How can a small helical protein grip a patch of flexible methionines and rigid prolines that is bordered by charges of both signs? That is the problem posed by this site on the biotinyl-binding domain of Caenorhabditis elegans pyruvate carboxylase 1. All structures and binding effects described here are predicted by computation, and none is measured.

Target sequence: RALPGVRGHIGAPMPGDVLELKIKEGDKVTKKQPLFVLSAMKMEMVIDSPIAGTVKAIHAPQGTKCSAGDLVVEVE

Starting minibinder, 83 residues: SDALERELLERLSDEGMSEAERRAVLDEAGRRVKGGPAEFEELKESALALVEHMLADPDDRSSRKHRAFFRRLVRKLADLVNQ

In silico complex, binder last:
């Protein structure tokens, strides 16, 4: 679960499936860089990093079915 | 019609409204759905989750991408009611 107020915890903003990961662990990312694509309600939404940093962990790999707030990517 | 879509967008985007009040708005609309009540419930939960996410993060609140997606969810909800 993405913890409230932790900017490096990037969660699913709504229920959906992780359709694609655009990064891997260890990648350096910039603010607003695309991290993953969520498939929700037959539509796709690209989820961007809120901060610059390094991808610490991927908690929901491609194909994972997420509830709202599930932690997908951790950036530090 | 566009009237319901506009009403839902205005009311659900109201920062003075609580999560419970937003849910009540959509529950009332959902009582008028004749076909696709399960789809309406899924759209409802997605719309409520997305607006909560946007209100919790100022960057996401002002994001054109998040607002456009939210508008699409609300349009789908309104369409199910207007069937």

Each step makes one or more swaps in the binder, beginning from the best design so far, and is judged against that design.

## Step 1: E39M/F69V/K76Y

Binder Glu39 grazes target Met41, and binder Lys76 rests on target Met43. The binder's Phe69 spreads across the target's Met14, Ala40, Met43, Glu44 and Met45. What does E39M/F69V/K76Y do?

Result: The design ranks far lower and is dropped. No reliable bound arrangement emerges, so new contacts cannot be assigned. Valine may be too short to cover the patch under the phenylalanine ring, although the other swaps could share the blame.

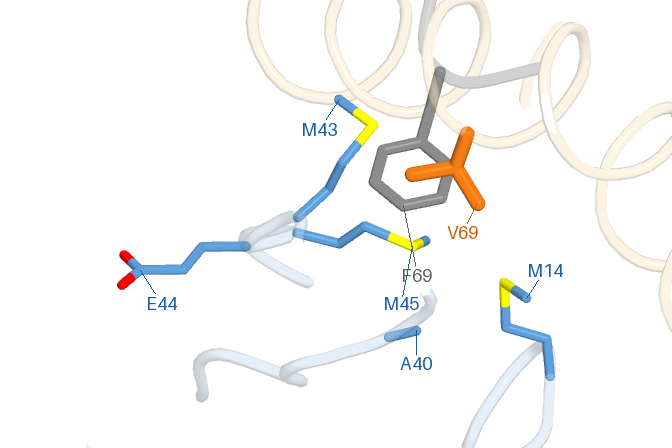
F69V beside target Met14, Ala40, Met43, Glu44 and Met45, with the old side chain gray, the new one orange and target residues blue. Each close-up shows one of several predicted models, with close polar atoms joined by dashes; a bond that most other predictions lack is treated as absent in the text.

## Step 2: D60K

Asp60, in the binder's fourth helix, has no stable contact with the target. Does reversing its charge with D60K matter?

Result: Predicted affinity is about the same, and the swap is not kept. Lys60 only brushes target Pro50, while binder Asp57 loses its salt bridge to target Arg7, suggesting that this bridge contributes little.

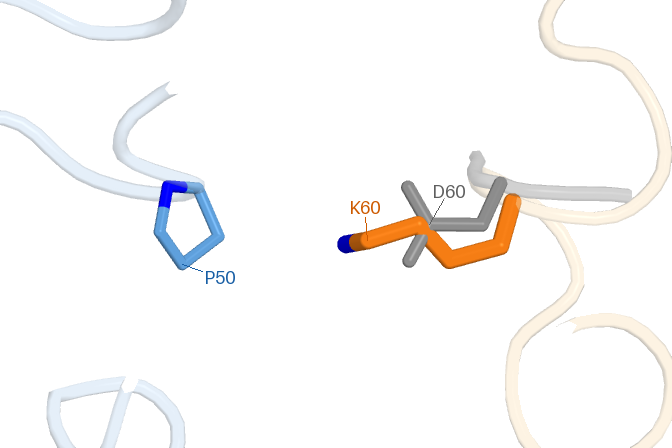
D60K with target Pro50.

## Step 3: H53I

His53, in the binder's third helix, lies against target Pro13. How does H53I, which offers a branched hydrocarbon, fare?

Result: The swap is expected to reduce affinity greatly, so His53 stays. The binder can no longer be placed on the target with confidence. Histidine's flat, polar ring may fit against the proline in a way isoleucine cannot.

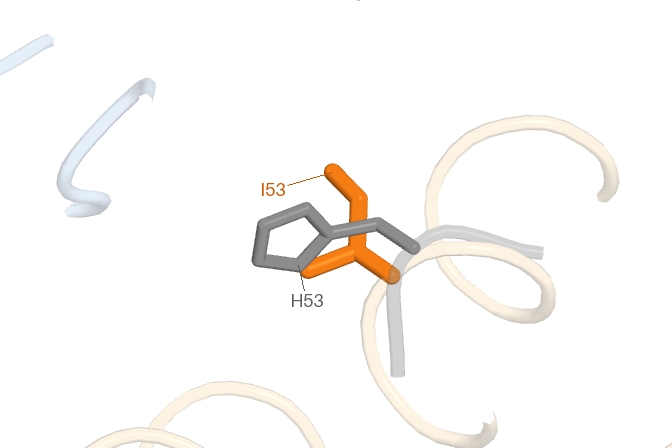
H53I, with the old binder laid onto the new pose and no target residue near enough to draw.

## Step 4: H66Y

His66, in the binder's fifth helix, touches target Met45. What follows when H66Y enlarges the ring?

Result: This design ranks higher and becomes the best design so far. Tyr66 keeps the contact with target Met45 and also reaches target Pro13. The larger ring probably buries more nonpolar surface, and both methionine and proline are good partners for aromatics.

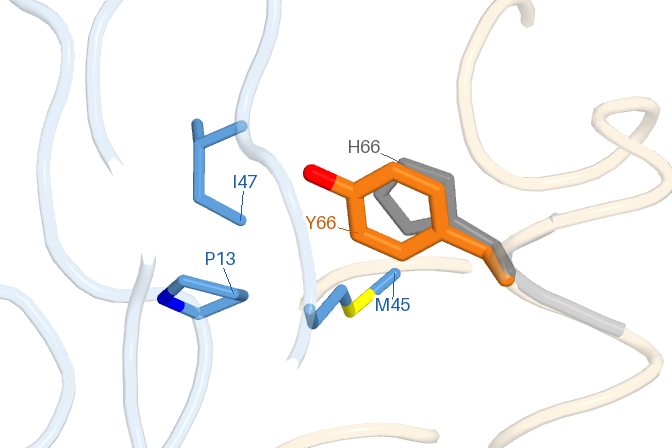
H66Y with target Pro13, Met45 and Ile47.

## Step 5: H53V

Binder His53 now shares target Pro13 with binder Tyr66. What is the effect of a smaller side chain, introduced by H53V?

Result: A large reduction in affinity is expected, and the swap is discarded. Val53 still touches Pro13, and binder Arg61 and Ser62 pick up target Lys32. However, binder Ala49, Asp59 and Leu73 lose their contacts with target Met14, Arg7 and Met43, respectively. Histidine may therefore help seat the whole interface.

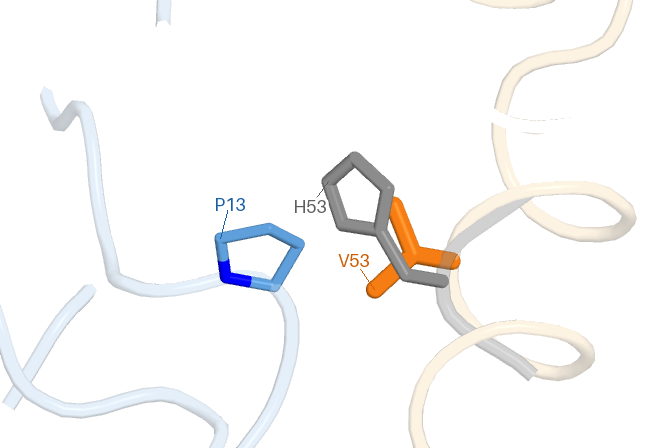
H53V with target Pro13.

## Step 6: S46T/S63D/F69M

Ser46, in the binder's third helix, skims target Met14, Pro15 and Met41, while Ser63, in a binder loop, has no regular partner. Binder Phe69 covers target Met14, Met43 and Met45. Where does S46T/S63D/F69M rank?

Result: It ranks higher, and all three swaps are carried forward. Thr46, with its extra methyl group, sits firmly against the residues that serine skimmed. Asp63 forms a salt bridge with target Lys32, though it also approaches the like charge of target Asp48. Met69 keeps all three methionine contacts, and binder Lys65 loses a hydrogen bond to the backbone of target Val46. Closer packing and the new charge pair plausibly explain the gain, but no single swap can be credited.

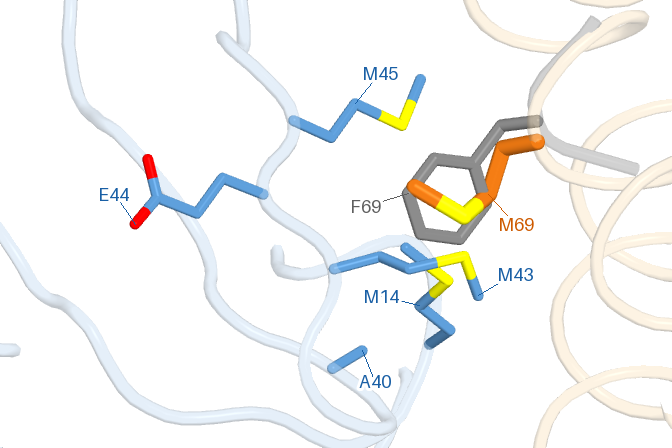
F69M with target Met14, Ala40, Met43, Glu44 and Met45.

## Step 7: E42M/H53Y/D63E

Binder Glu42 leans on target Met41, His53 meets target Pro13, and Asp63 pairs with target Lys32. What happens with E42M/H53Y/D63E?

Result: The set is expected to reduce affinity sharply and is rejected. Each new residue keeps its predecessor's partners. Target Arg7 trades binder Asp59 for Asp57 and Asp60, and binder Lys65 regains its hydrogen bond. Meanwhile, binder Tyr66 leaves target Pro13, and binder Leu73 leaves target Met41. The bulkier Tyr53 may crowd out Tyr66, though its effect is not isolated.

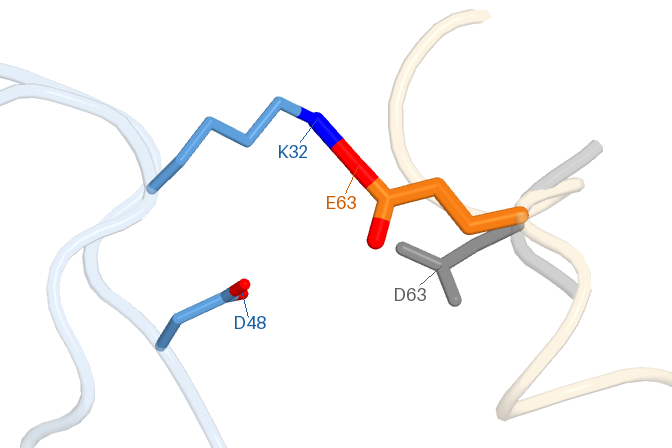
D63E with target Lys32 and Asp48.

## Step 8: T46F/L73D/K76T

Binder Thr46 contacts target Met14, Pro15 and Met41. On the binder's fifth helix, Leu73 touches target Met41 and Met43, and Lys76 also touches Met43. How does T46F/L73D/K76T compare?

Result: It ranks far lower, yields no trustworthy model of the complex and is set aside. Aspartate would put a charge against nonpolar methionines, and phenylalanine may overfill the space that threonine occupies. Either could contribute, as could shortening Lys76.

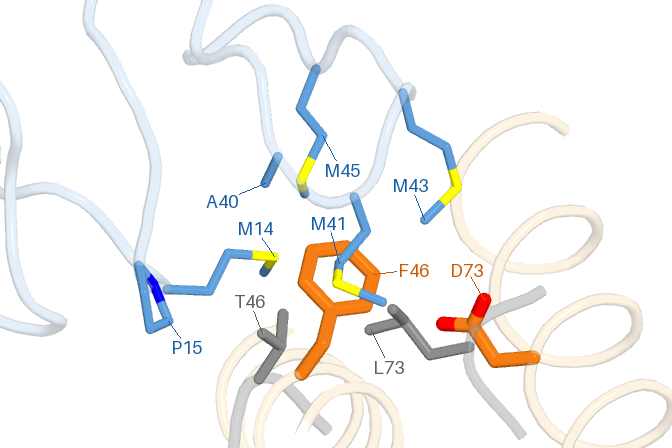
T46F and L73D with target Met14, Pro15, Ala40, Met41, Met43 and Met45.

## Step 9: A38E

Ala38, in the binder's third helix, makes no lasting target contact. Does adding a negative charge through A38E change anything?

Result: The ranking hardly moves, and alanine stays. Glu38 finds no partner either, which probably explains the indifference. Elsewhere, binder Lys65 regains its hydrogen bond to target Val46, and binder Asp63 is no longer near target Asp48.

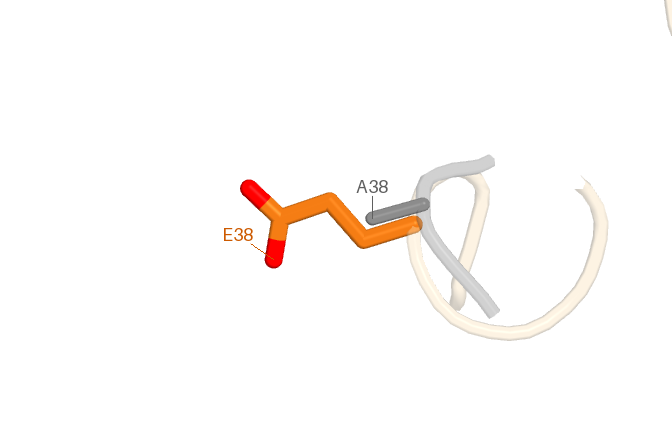
A38E, with no target residue close enough to draw.

## Step 10: G16A

Gly16 sits in a binder loop without a steady target partner. What comes of G16A, which restricts backbone freedom?

Result: Expected affinity is essentially unchanged, so the swap is left behind. Ala16 also stays out of the interface. Binder Asp63 again parts from target Asp48, apparently to little benefit.

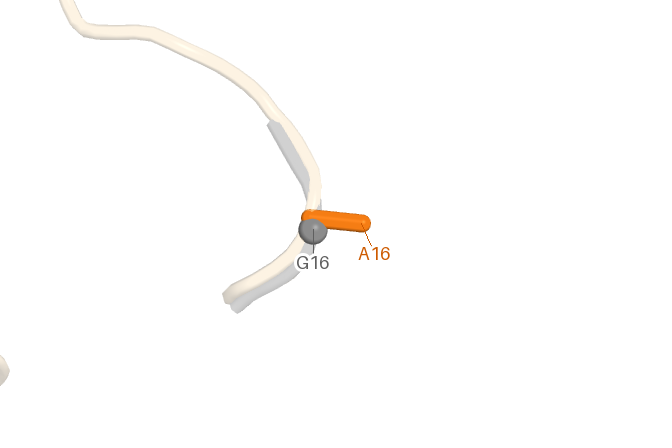
G16A, with no target residue within drawing range.

## Step 11: M17L

The neighboring binder residue, Met17, also lacks a consistent target contact. How does M17L perform?

Result: The design ranks about level and is not adopted. Leu17 does not engage the target. Binder Asp59 loses its bridge to target Arg7, while binder Asp63 moves clear of target Asp48. These changes may be minor or may offset each other.

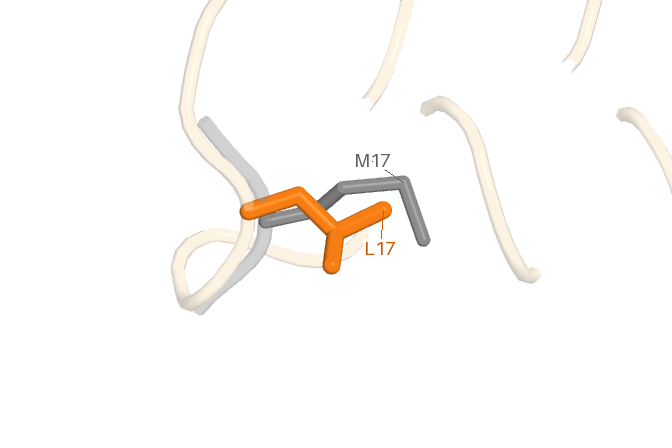
M17L, with no target residue near enough to show.

## Step 12: M17L/V25I/D57N

In the best design so far, loop residues Met17 and Asp57 and second-helix Val25 all lack stable target contacts. What does M17L/V25I/D57N bring?

Result: The combination is expected to enhance affinity slightly and is kept. None of the new residues holds on to the target, so the contacts do not explain the gain.

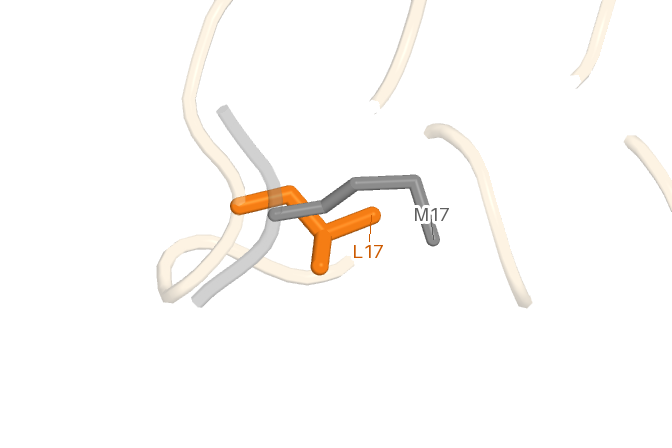
M17L, one of this step's swaps, with no target residue close enough to draw.

## Step 13: L50Y/H53Y/Y66W

Binder Leu50 rests on target Met14, His53 on target Pro13, and Tyr66 on target Pro13 and Met45. How does the site respond to the larger aromatics of L50Y/H53Y/Y66W?

Result: Affinity is expected to be greatly reduced, and the swaps are dropped. The binder shifts position. Tyr50 reaches target Pro13, Met14 and Met45, and Tyr53 touches target Gly11, Pro13 and Gly69, hydrogen bonding to the Gly11 backbone. Yet Trp66 has no steady partner, binder Thr46 loses target Pro15, and binder Ala49 loses target Met14. The added bulk probably disturbs the fit more than the new contacts can repay.

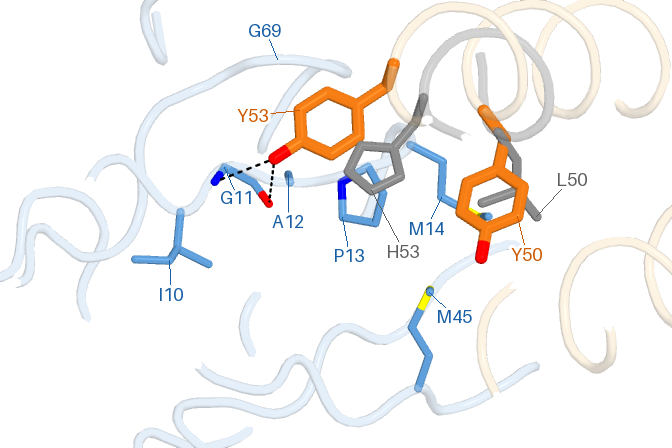
H53Y and L50Y with target residues including Gly11, Pro13, Met14, Met45 and Gly69.

## Step 14: L43A/T46A/A49S

Along the binder's third helix, Leu43 touches target Met41, Thr46 touches target Met14, Pro15 and Met41, and Ala49 touches target Met14. What does L43A/T46A/A49S do to the ranking?

Result: The design ranks slightly lower and is not retained. Ala43 only grazes Met41, Ala46 keeps just Met14, and Ser49 still meets Met14. Binder Leu50 and Leu73 lose target Met14 and Met41, respectively, and binder Asp60 and Lys65 approach like charges on the target. Thinner packing is a likely cause.

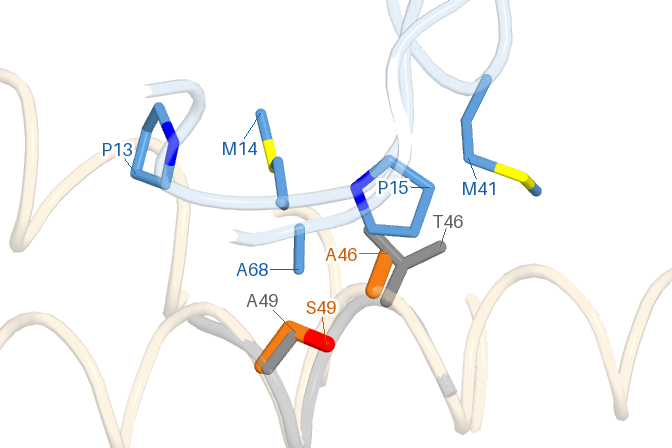
A49S and T46A with target Pro13, Met14, Pro15, Met41 and Ala68.

## The final design

The best design overall comes from step 12 and carries M17L/V25I/S46T/D57N/S63D/H66Y/F69M. It ranks far higher than the start, and its interface is predicted with confidence.

Final sequence: SDALERELLERLSDEGLSEAERRAILDEAGRRVKGGPAEFEELKETALALVEHMLANPDDRSDRKYRAMFRRLVRKLADLVNQ

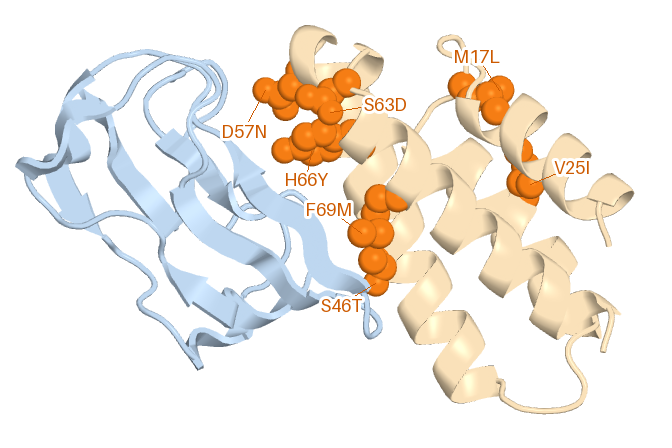
The final complex, with the target pale blue, the binder pale orange and side chains that differ from the start as orange spheres.

## What this target wants

The predictions favor nonpolar packing of the appropriate size over the target's methionines and prolines. On the binder's third helix, Glu42, Leu43, Thr46, Ala49 and Leu50 cover target Met14, Pro15 and Met41. On its fifth, tyrosine at 66 spans target Pro13 and Met45, and methionine or phenylalanine at 69 covers three methionines. Binder Arg72, Leu73 and Lys76 lay their side chains against target Met43.

Histidine is favored at binder position 53, against target Pro13: every design replacing it ranks far lower, including two single swaps. Around the patch, binder Asp59, Asp63 and Lys65 complement target Arg7, Lys32 and Asp48, although an individual bridge to Arg7 can be lost at little predicted cost.

Evidence from combined swaps argues, less directly, against a short side chain at binder position 69, a charge at 73, and extra aromatic bulk at 46, 50 or 66. Swaps outside the interface change predicted affinity slightly at most.